# Reading a minibinder's interface with a NADAR domain protein

The starting design is a helical minibinder of 66 residues that lays its second helix against a NADAR domain-containing protein from Guillardia theta.

Target: MGGKCLVLVDEEGKKLVEGPACTDNFQIVKFVFDDLEWHSVEQCFQGVKYLSERKLLVRDMLPSEGESDKHYGLRIWREGQGYEDQKNPRWHDVKVHVMYLINRAKYQHNPTLQEELLTTGDKIIWGKPSTHLWQKWNGLIQMRIRDEIRSNNLDSAPLSQDELILSFKPNLDKYVKLGLLDERME

Starting binder: SSDEDYREEVRRLKRISKERLKKVDPGGNVSVEEFLDYVDVLVSETDSIEEAEEYVNEMLEDIKNR

Here is the predicted structure of the unmutated complex.
Amino acid sequence: MGGKCLVLVDEEGKKLVEGPACTDNFQIVKFVFDDLEWHSVEQCFQGVKYLSERKLLVRDMLPSEGESDKHYGLRIWREGQGYEDQKNPRWHDVKVHVMYLINRAKYQHNPTLQEELLTTGDKIIWGKPSTHLWQKWNGLIQMRIRDEIRSNNLDSAPLSQDELILSFKPNLDKYVKLGLLDERME
Amino acid sequence: SSDEDYREEVRRLKRISKERLKKVDPGGNVSVEEFLDYVDVLVSETDSIEEAEEYVNEMLEDIKNR
């Protein structure tokens, strides 16, 4: 889940280049979600999966002075493991929608990052290389929020989970046509 | 090493890591899916499969000692 997304700059050659830092869930940046201040998307994601006081333990893990995005993201991930009995039992069903909501909150609180995301134009965004489904989800989420920024809908109600998944269809189809995603992986 | 050799080494690392996790965490306190997602991050963020495996082994030791 860490790492900057990739941006497709040549569809025929499938040339992917590193995208802006705002597409990195490990990026250290402050925002408010669920009435708490968070210091990265990854911190928030690893915290809110817990229904217990463990959420606050993860929230209280602050970045150190000079700590890199990567180092902070990895120690947050590590702290988020090992407590399955305290996790939201529906986490696997809701985690993609939660990641969208968290990223949305980051952009709502950080207008400079909104401008940075818009520099990707209308290009296809693909998640950091991974052998799991998060490559597609991270790219789809960033493209969805890019559309919300352009249409001034970031202050409106977010999409529900079903609406979000439906909204991904056009870009899922593009992933398949470009050979980035096999249809059976849907 | 070709791209196929690299991908096969990544699949090997993930398979071995999953087996090792089940041994140190028989109670299922760590999600297998989330652990394997982290292995993918390590592979992408380190300079070699060997370095990624070193991080995986450190994490498995931490999980074992919790």

Along that helix, binder Tyr38 and Val41 rest against target Trp77 and Phe26 respectively, while Glu33, Glu34 and Glu45 pair with target lysines. From the third helix, Met59 also meets target Trp77, and Asp62 pairs with target Arg78. All structures and binding effects here come from computation, not measurement.

Each mutant is made from the working design, the best so far, and compared with it. Swaps carry forward only when the mutant improves on that design.

## 1. Y38L

Can leucine stand in for an aromatic ring on the second helix?

Prediction: The mutant is predicted to bind more weakly. Binder Tyr38 lies against target Trp77, and with leucine there is no reliable placement of the binder. A smaller side chain probably covers the broad tryptophan ring less well.

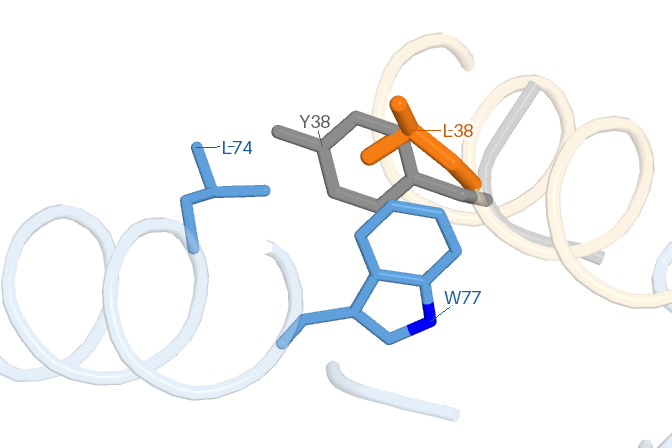
Y38L beside target Leu74 and Trp77, with the old side chain gray, the new one orange and target residues blue. These views use one predicted model apiece and draw its polar contacts as dashes; the description keeps to bonds found in a majority of the models.

## 2. D37M

What if the neighboring aspartate becomes a flexible, nonpolar methionine?

Prediction: This swap is computed to be unfavorable. Binder Asp37 touches target His132, which may suit a short polar partner. The mutant's pose is too uncertain to show what methionine does.

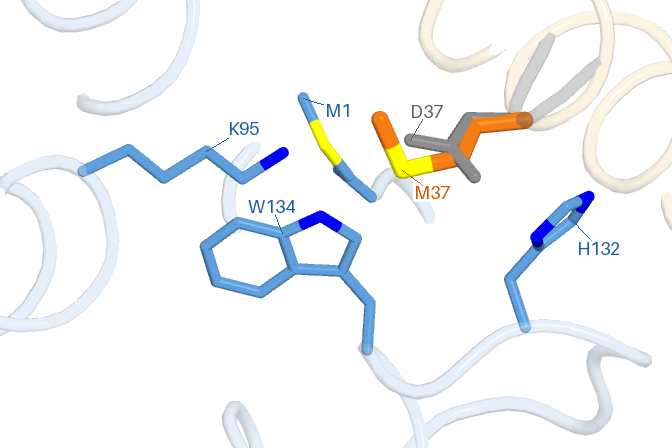
D37M laid onto the earlier pose, near target Met1, Lys95, His132 and Trp134.

## 3. N29Y/E34Q

How does a tyrosine in the loop combine with a neutral amide on the second helix?

Prediction: The pair underperforms in silico. Binder Asn29 makes backbone hydrogen bonds with target Tyr83 and Glu84, while Glu34 forms salt bridges with target Lys49 and Lys87. The mutant has no dependable pose, and either added bulk or lost charge could be responsible.

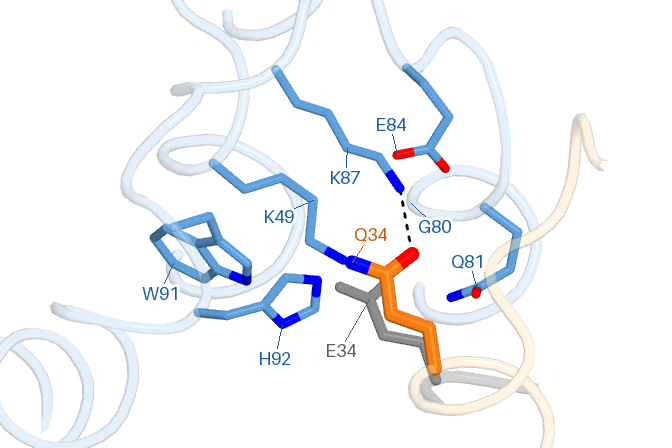
E34Q with nearby target residues including Lys49, Glu84 and Lys87.

## 4. N29A/E45K

Suppose the same loop residue shrinks to alanine while a charge late in the second helix reverses?

Prediction: The mutant is predicted to bind worse. Binder Glu45 contacts target Lys70 and pairs with Lys128, so a lysine here could be repelled. Its placement is unresolved, however, and the alanine may share the blame.

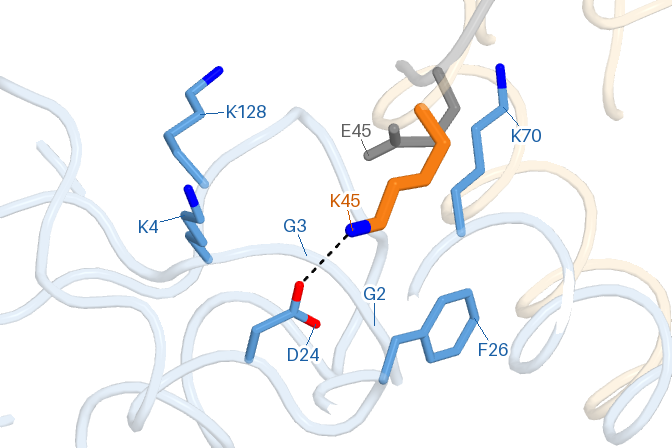
E45K near target residues including Phe26, Lys70 and Lys128.

## 5. L36V

Does shortening a leucine on the second helix to valine matter?

Prediction: It is computed to be unfavorable. Binder Leu36 has no consistent target partner and the mutant cannot be placed reliably, so contacts offer no explanation. Valine's lower preference for helices is one possibility.

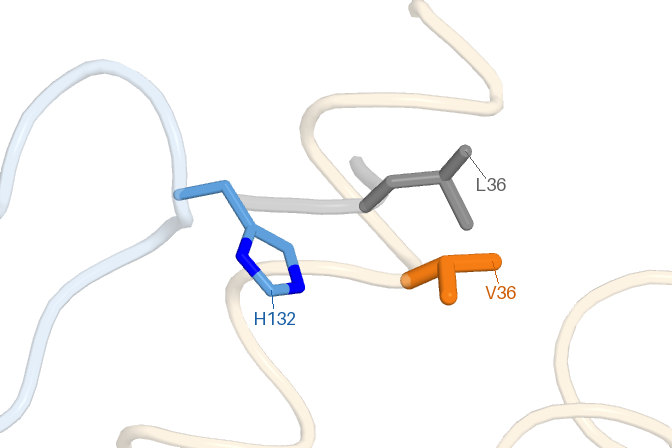
L36V with target His132.

## 6. D47S

What follows if serine replaces aspartate in the loop after the second helix?

Prediction: Predicted binding is essentially unchanged, so the starting sequence remains the working design. Neither side chain keeps a contact with the target.

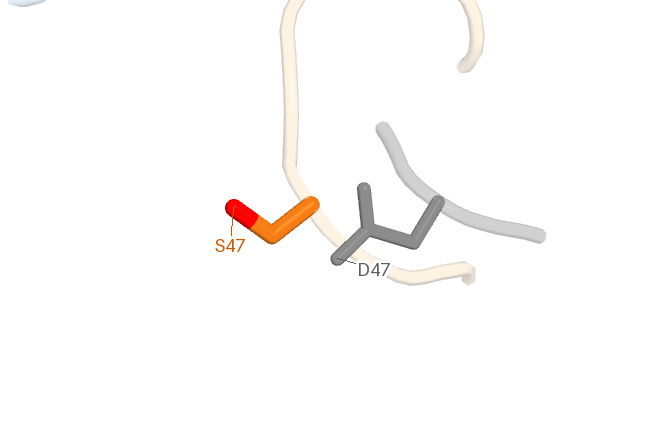
D47S, with no target residue close enough to draw.

## 7. E33N/D40Q

Can two acids on the second helix give way to neutral amides?

Prediction: Together they underperform in silico. Binder Glu33 hydrogen-bonds to target His92 and pairs with Lys95. Binder Asp40 sits against target Ser130 and hydrogen-bonds to Thr131. Amides can still form hydrogen bonds, but both charge and reach change here. No clear pose emerges, and the two effects cannot be separated.

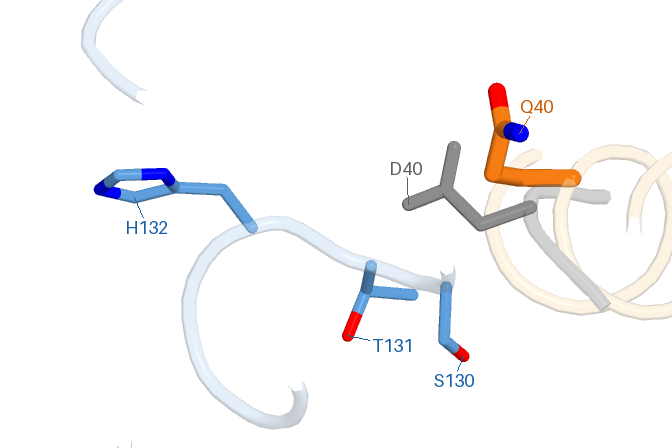
D40Q beside target Ser130, Thr131 and His132.

## 8. E33R

What about changing Glu33 alone, this time to arginine?

Prediction: Weaker binding is predicted. A long positive side chain replaces the acid that paired with target Lys95, plausibly turning attraction into repulsion. The resulting arrangement is uncertain.

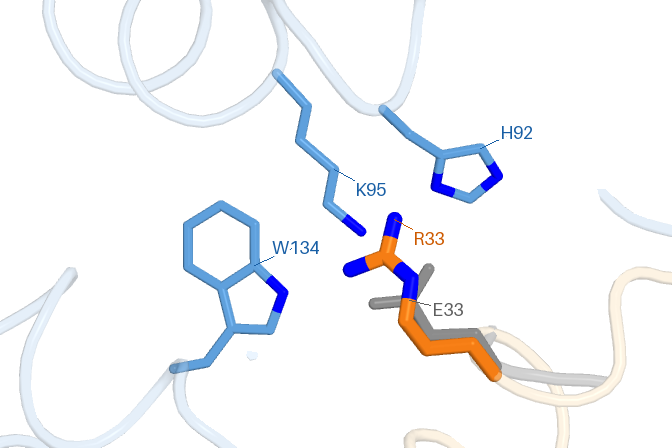
E33R laid onto the earlier pose, with target His92, Lys95 and Trp134.

## 9. S44M

How does methionine fare in place of a small serine on the second helix?

Prediction: The mutant is predicted to bind worse. Binder Ser44 nestles against target Lys128. Methionine might crowd that spot, though there is no trustworthy pose to confirm it.

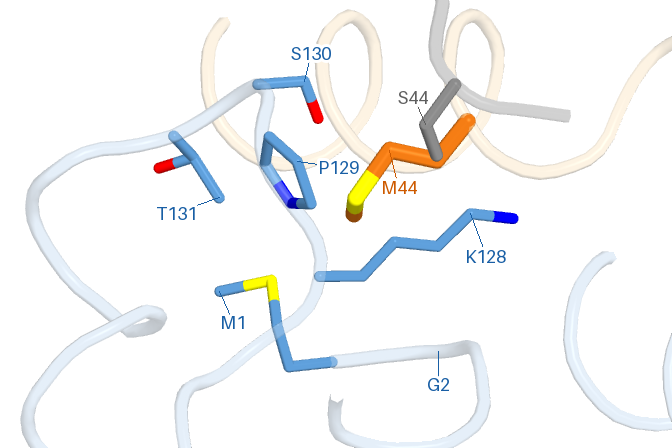
S44M near target residues including Lys128, Pro129 and Ser130.

## 10. D47S/I63L

What happens when the loop serine returns alongside a leucine on the third helix?

Prediction: This mutant outperforms the working design in silico, and both swaps carry forward. Binder Ser47 still has no steady partner, while Leu63 grazes target Gly82, where isoleucine made no lasting contact. Elsewhere, binder Phe35 gains a backbone hydrogen bond to target Gln81, and binder Asp37 and Val41 now meet target Trp77.

Because D47S alone changes little, I63L is the likelier cause. Its different branching may adjust how the helices settle against the target.

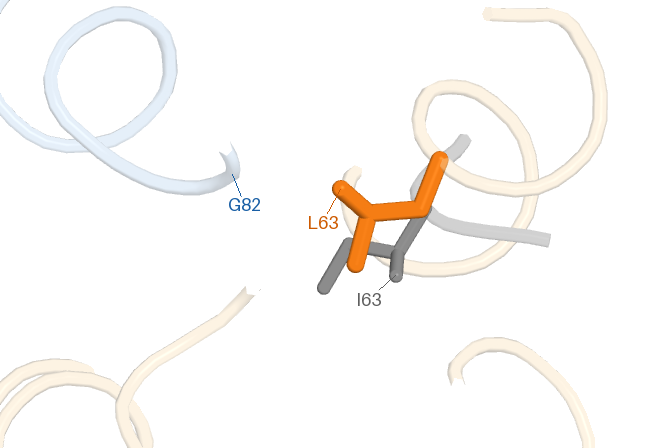
I63L beside target Gly82.

## 11. S31D

What does a negative charge do in the loop before the second helix?

Prediction: The mutant is predicted to bind more tightly and becomes the working design. Binder Ser31 only brushes target Glu84 and Lys87, whereas Asp31 forms a salt bridge with target Lys95.

The binder also shifts. Its Asn29 loses the backbone bonds to target Tyr83 and Glu84 but rests against Glu84. Binder Val30 reaches target Trp77, and Glu33 trades its bond to target His92 for contact with Thr131. The new charge pair and packing seem to outweigh the lost bonds.

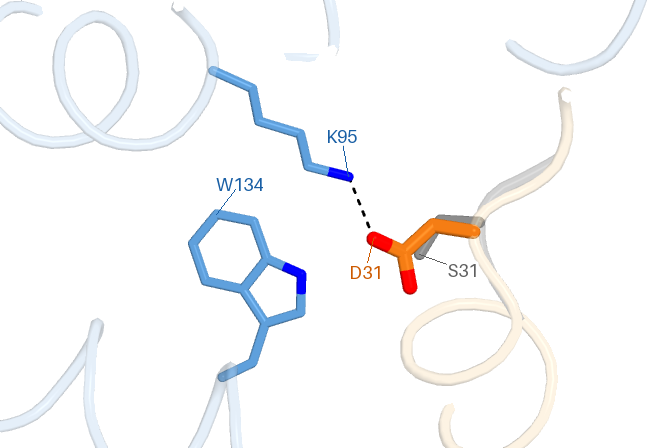
S31D with target Lys95 and Trp134, the old binder laid onto the new pose.

## 12. R15E

Does reversing a charge on the first helix make a difference?

Prediction: The swap is computed to be favorable and joins the working design. Neither Arg15 nor Glu15 steadily touches the target, so contacts do not explain the gain. A more negative binder might suit the site's lysines and arginines at a distance.

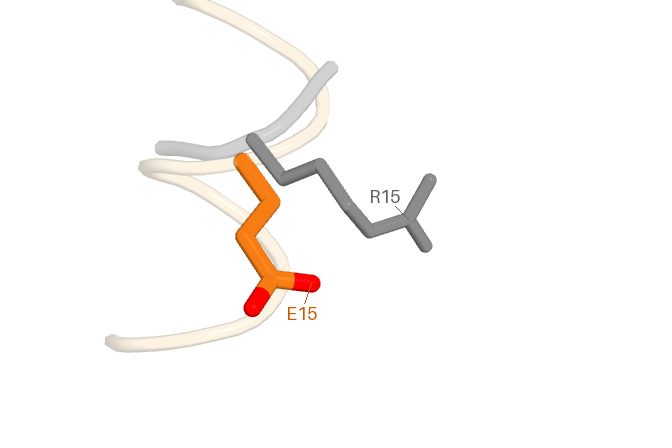
R15E, with no target residue near enough to show.

## 13. N29G/E34M

How do a glycine in the loop and a methionine on the second helix work together?

Prediction: The mutant is predicted to bind far more weakly. In the working design, binder Asn29 leans on target Glu84, while Glu34 now touches target Met1 and hydrogen-bonds to Trp77. Glycine may loosen the loop, and methionine is a poor hydrogen-bond partner. The pose becomes uncertain, and neither swap can be singled out.

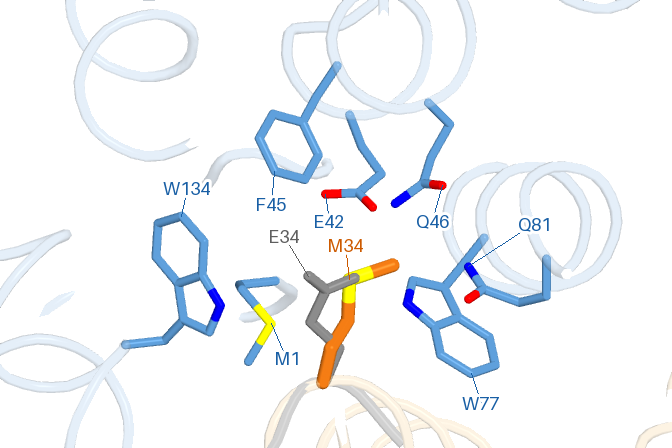
E34M laid onto the earlier pose, near target residues including Met1, Trp77 and Gln81.

## 14. V41Y

What if a compact valine on the second helix grows into tyrosine?

Prediction: It underperforms by a wide margin in silico. Binder Tyr41 keeps valine's contacts with target Phe26, Lys70 and Leu74 and adds Gly2 and Gly3. Binder Glu45 and Arg66 gain contacts too, but Val30 loses target Trp77 and Glu33 loses target Thr131. The larger ring may lever the binder away from more valuable interactions.

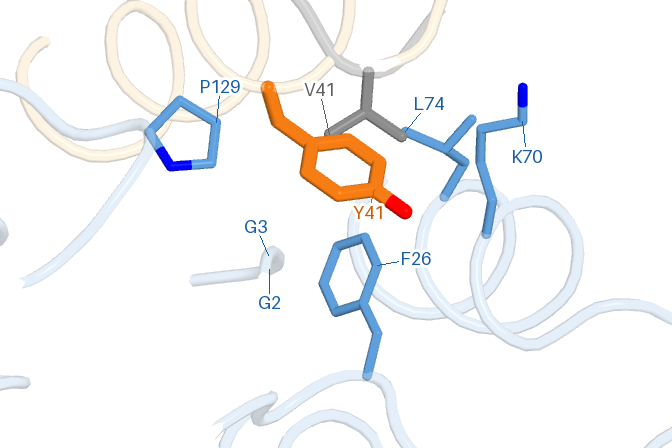
V41Y among target Gly2, Gly3, Phe26, Lys70, Leu74 and Pro129.

## 15. V30T

Can threonine, similar in shape, replace a valine in the loop?

Prediction: The swap is computed to be strongly unfavorable. Both residues touch target Trp77, but threonine substitutes a hydroxyl for a methyl, which may be costly to bury against the ring. Binder Glu33 also loses its hydrogen bond to target Thr131, although binder Asp37 gains contact there.

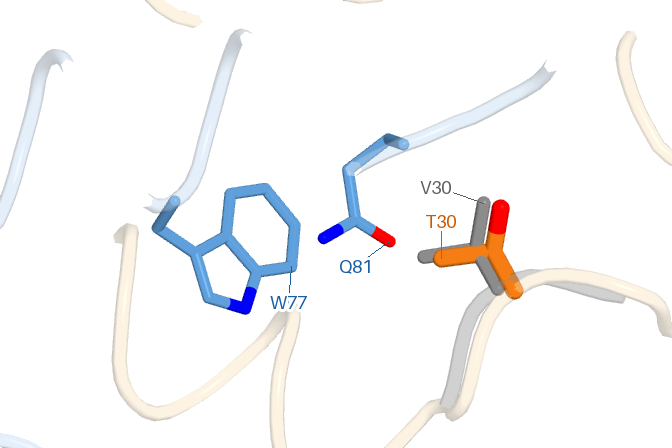
V30T beside target Trp77 and Gln81.

## 16. L42M

Is one nonpolar side chain as good as another at this position on the second helix?

Prediction: The mutant is predicted to bind much worse. Leucine and methionine both meet target Leu74, so that contact alone does not explain it. Binder Glu45 gains a salt bridge with target Lys70 but leaves Leu74, Glu33 loses packing against target Thr131, and Asp37 loses its bond to the target's Gly2 backbone. Leucine's shape may help seat the whole helix.

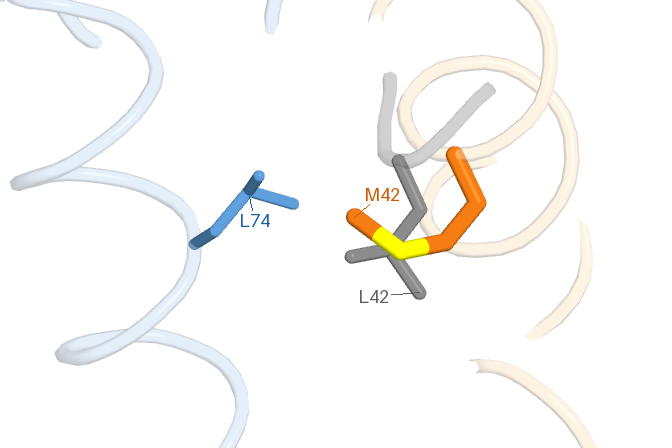
L42M beside target Leu74.

## What this target wants

The best design carries R15E/S31D/D47S/I63L. It is predicted to bind far better than the start, with a confidently modelled interface.

Final binder: SSDEDYREEVRRLKEISKERLKKVDPGGNVDVEEFLDYVDVLVSETSSIEEAEEYVNEMLEDLKNR

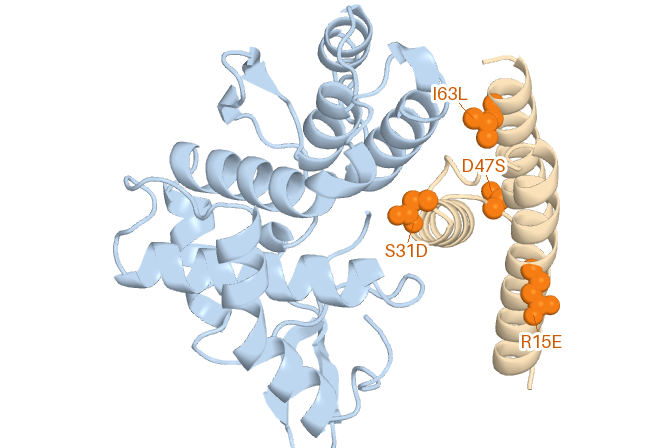
The final complex, with the target pale blue, the binder pale orange and side chains that differ from the start as orange spheres.

The predictions favor a closely fitted nonpolar center. Binder Val30, Phe35, Tyr38 and Met59 gather around target Trp77, while Val41 and Leu42 cover target Leu74. Among the residues tried, the preference is for an aromatic ring at binder position 38, compact valines at 30 and 41, and leucine at 42. Leucine also appears preferable at 63, where it ends up against target Gln81.

Around that center, the modelled interface relies on acids. Binder Asp31 pairs with target Lys95, and Glu58 and Asp62, both untested, pair with target Arg78. Binder Glu33, Glu34, Asp37 and Glu45 supply hydrogen bonds. Away from the interface, the predictions favor binder Glu15 and Leu36.

They argue against neutralizing or reversing the second helix's acids, adding bulk at binder positions 41 or 44, and making position 30 polar. Even a swap that keeps its own contact can disturb others along the helix.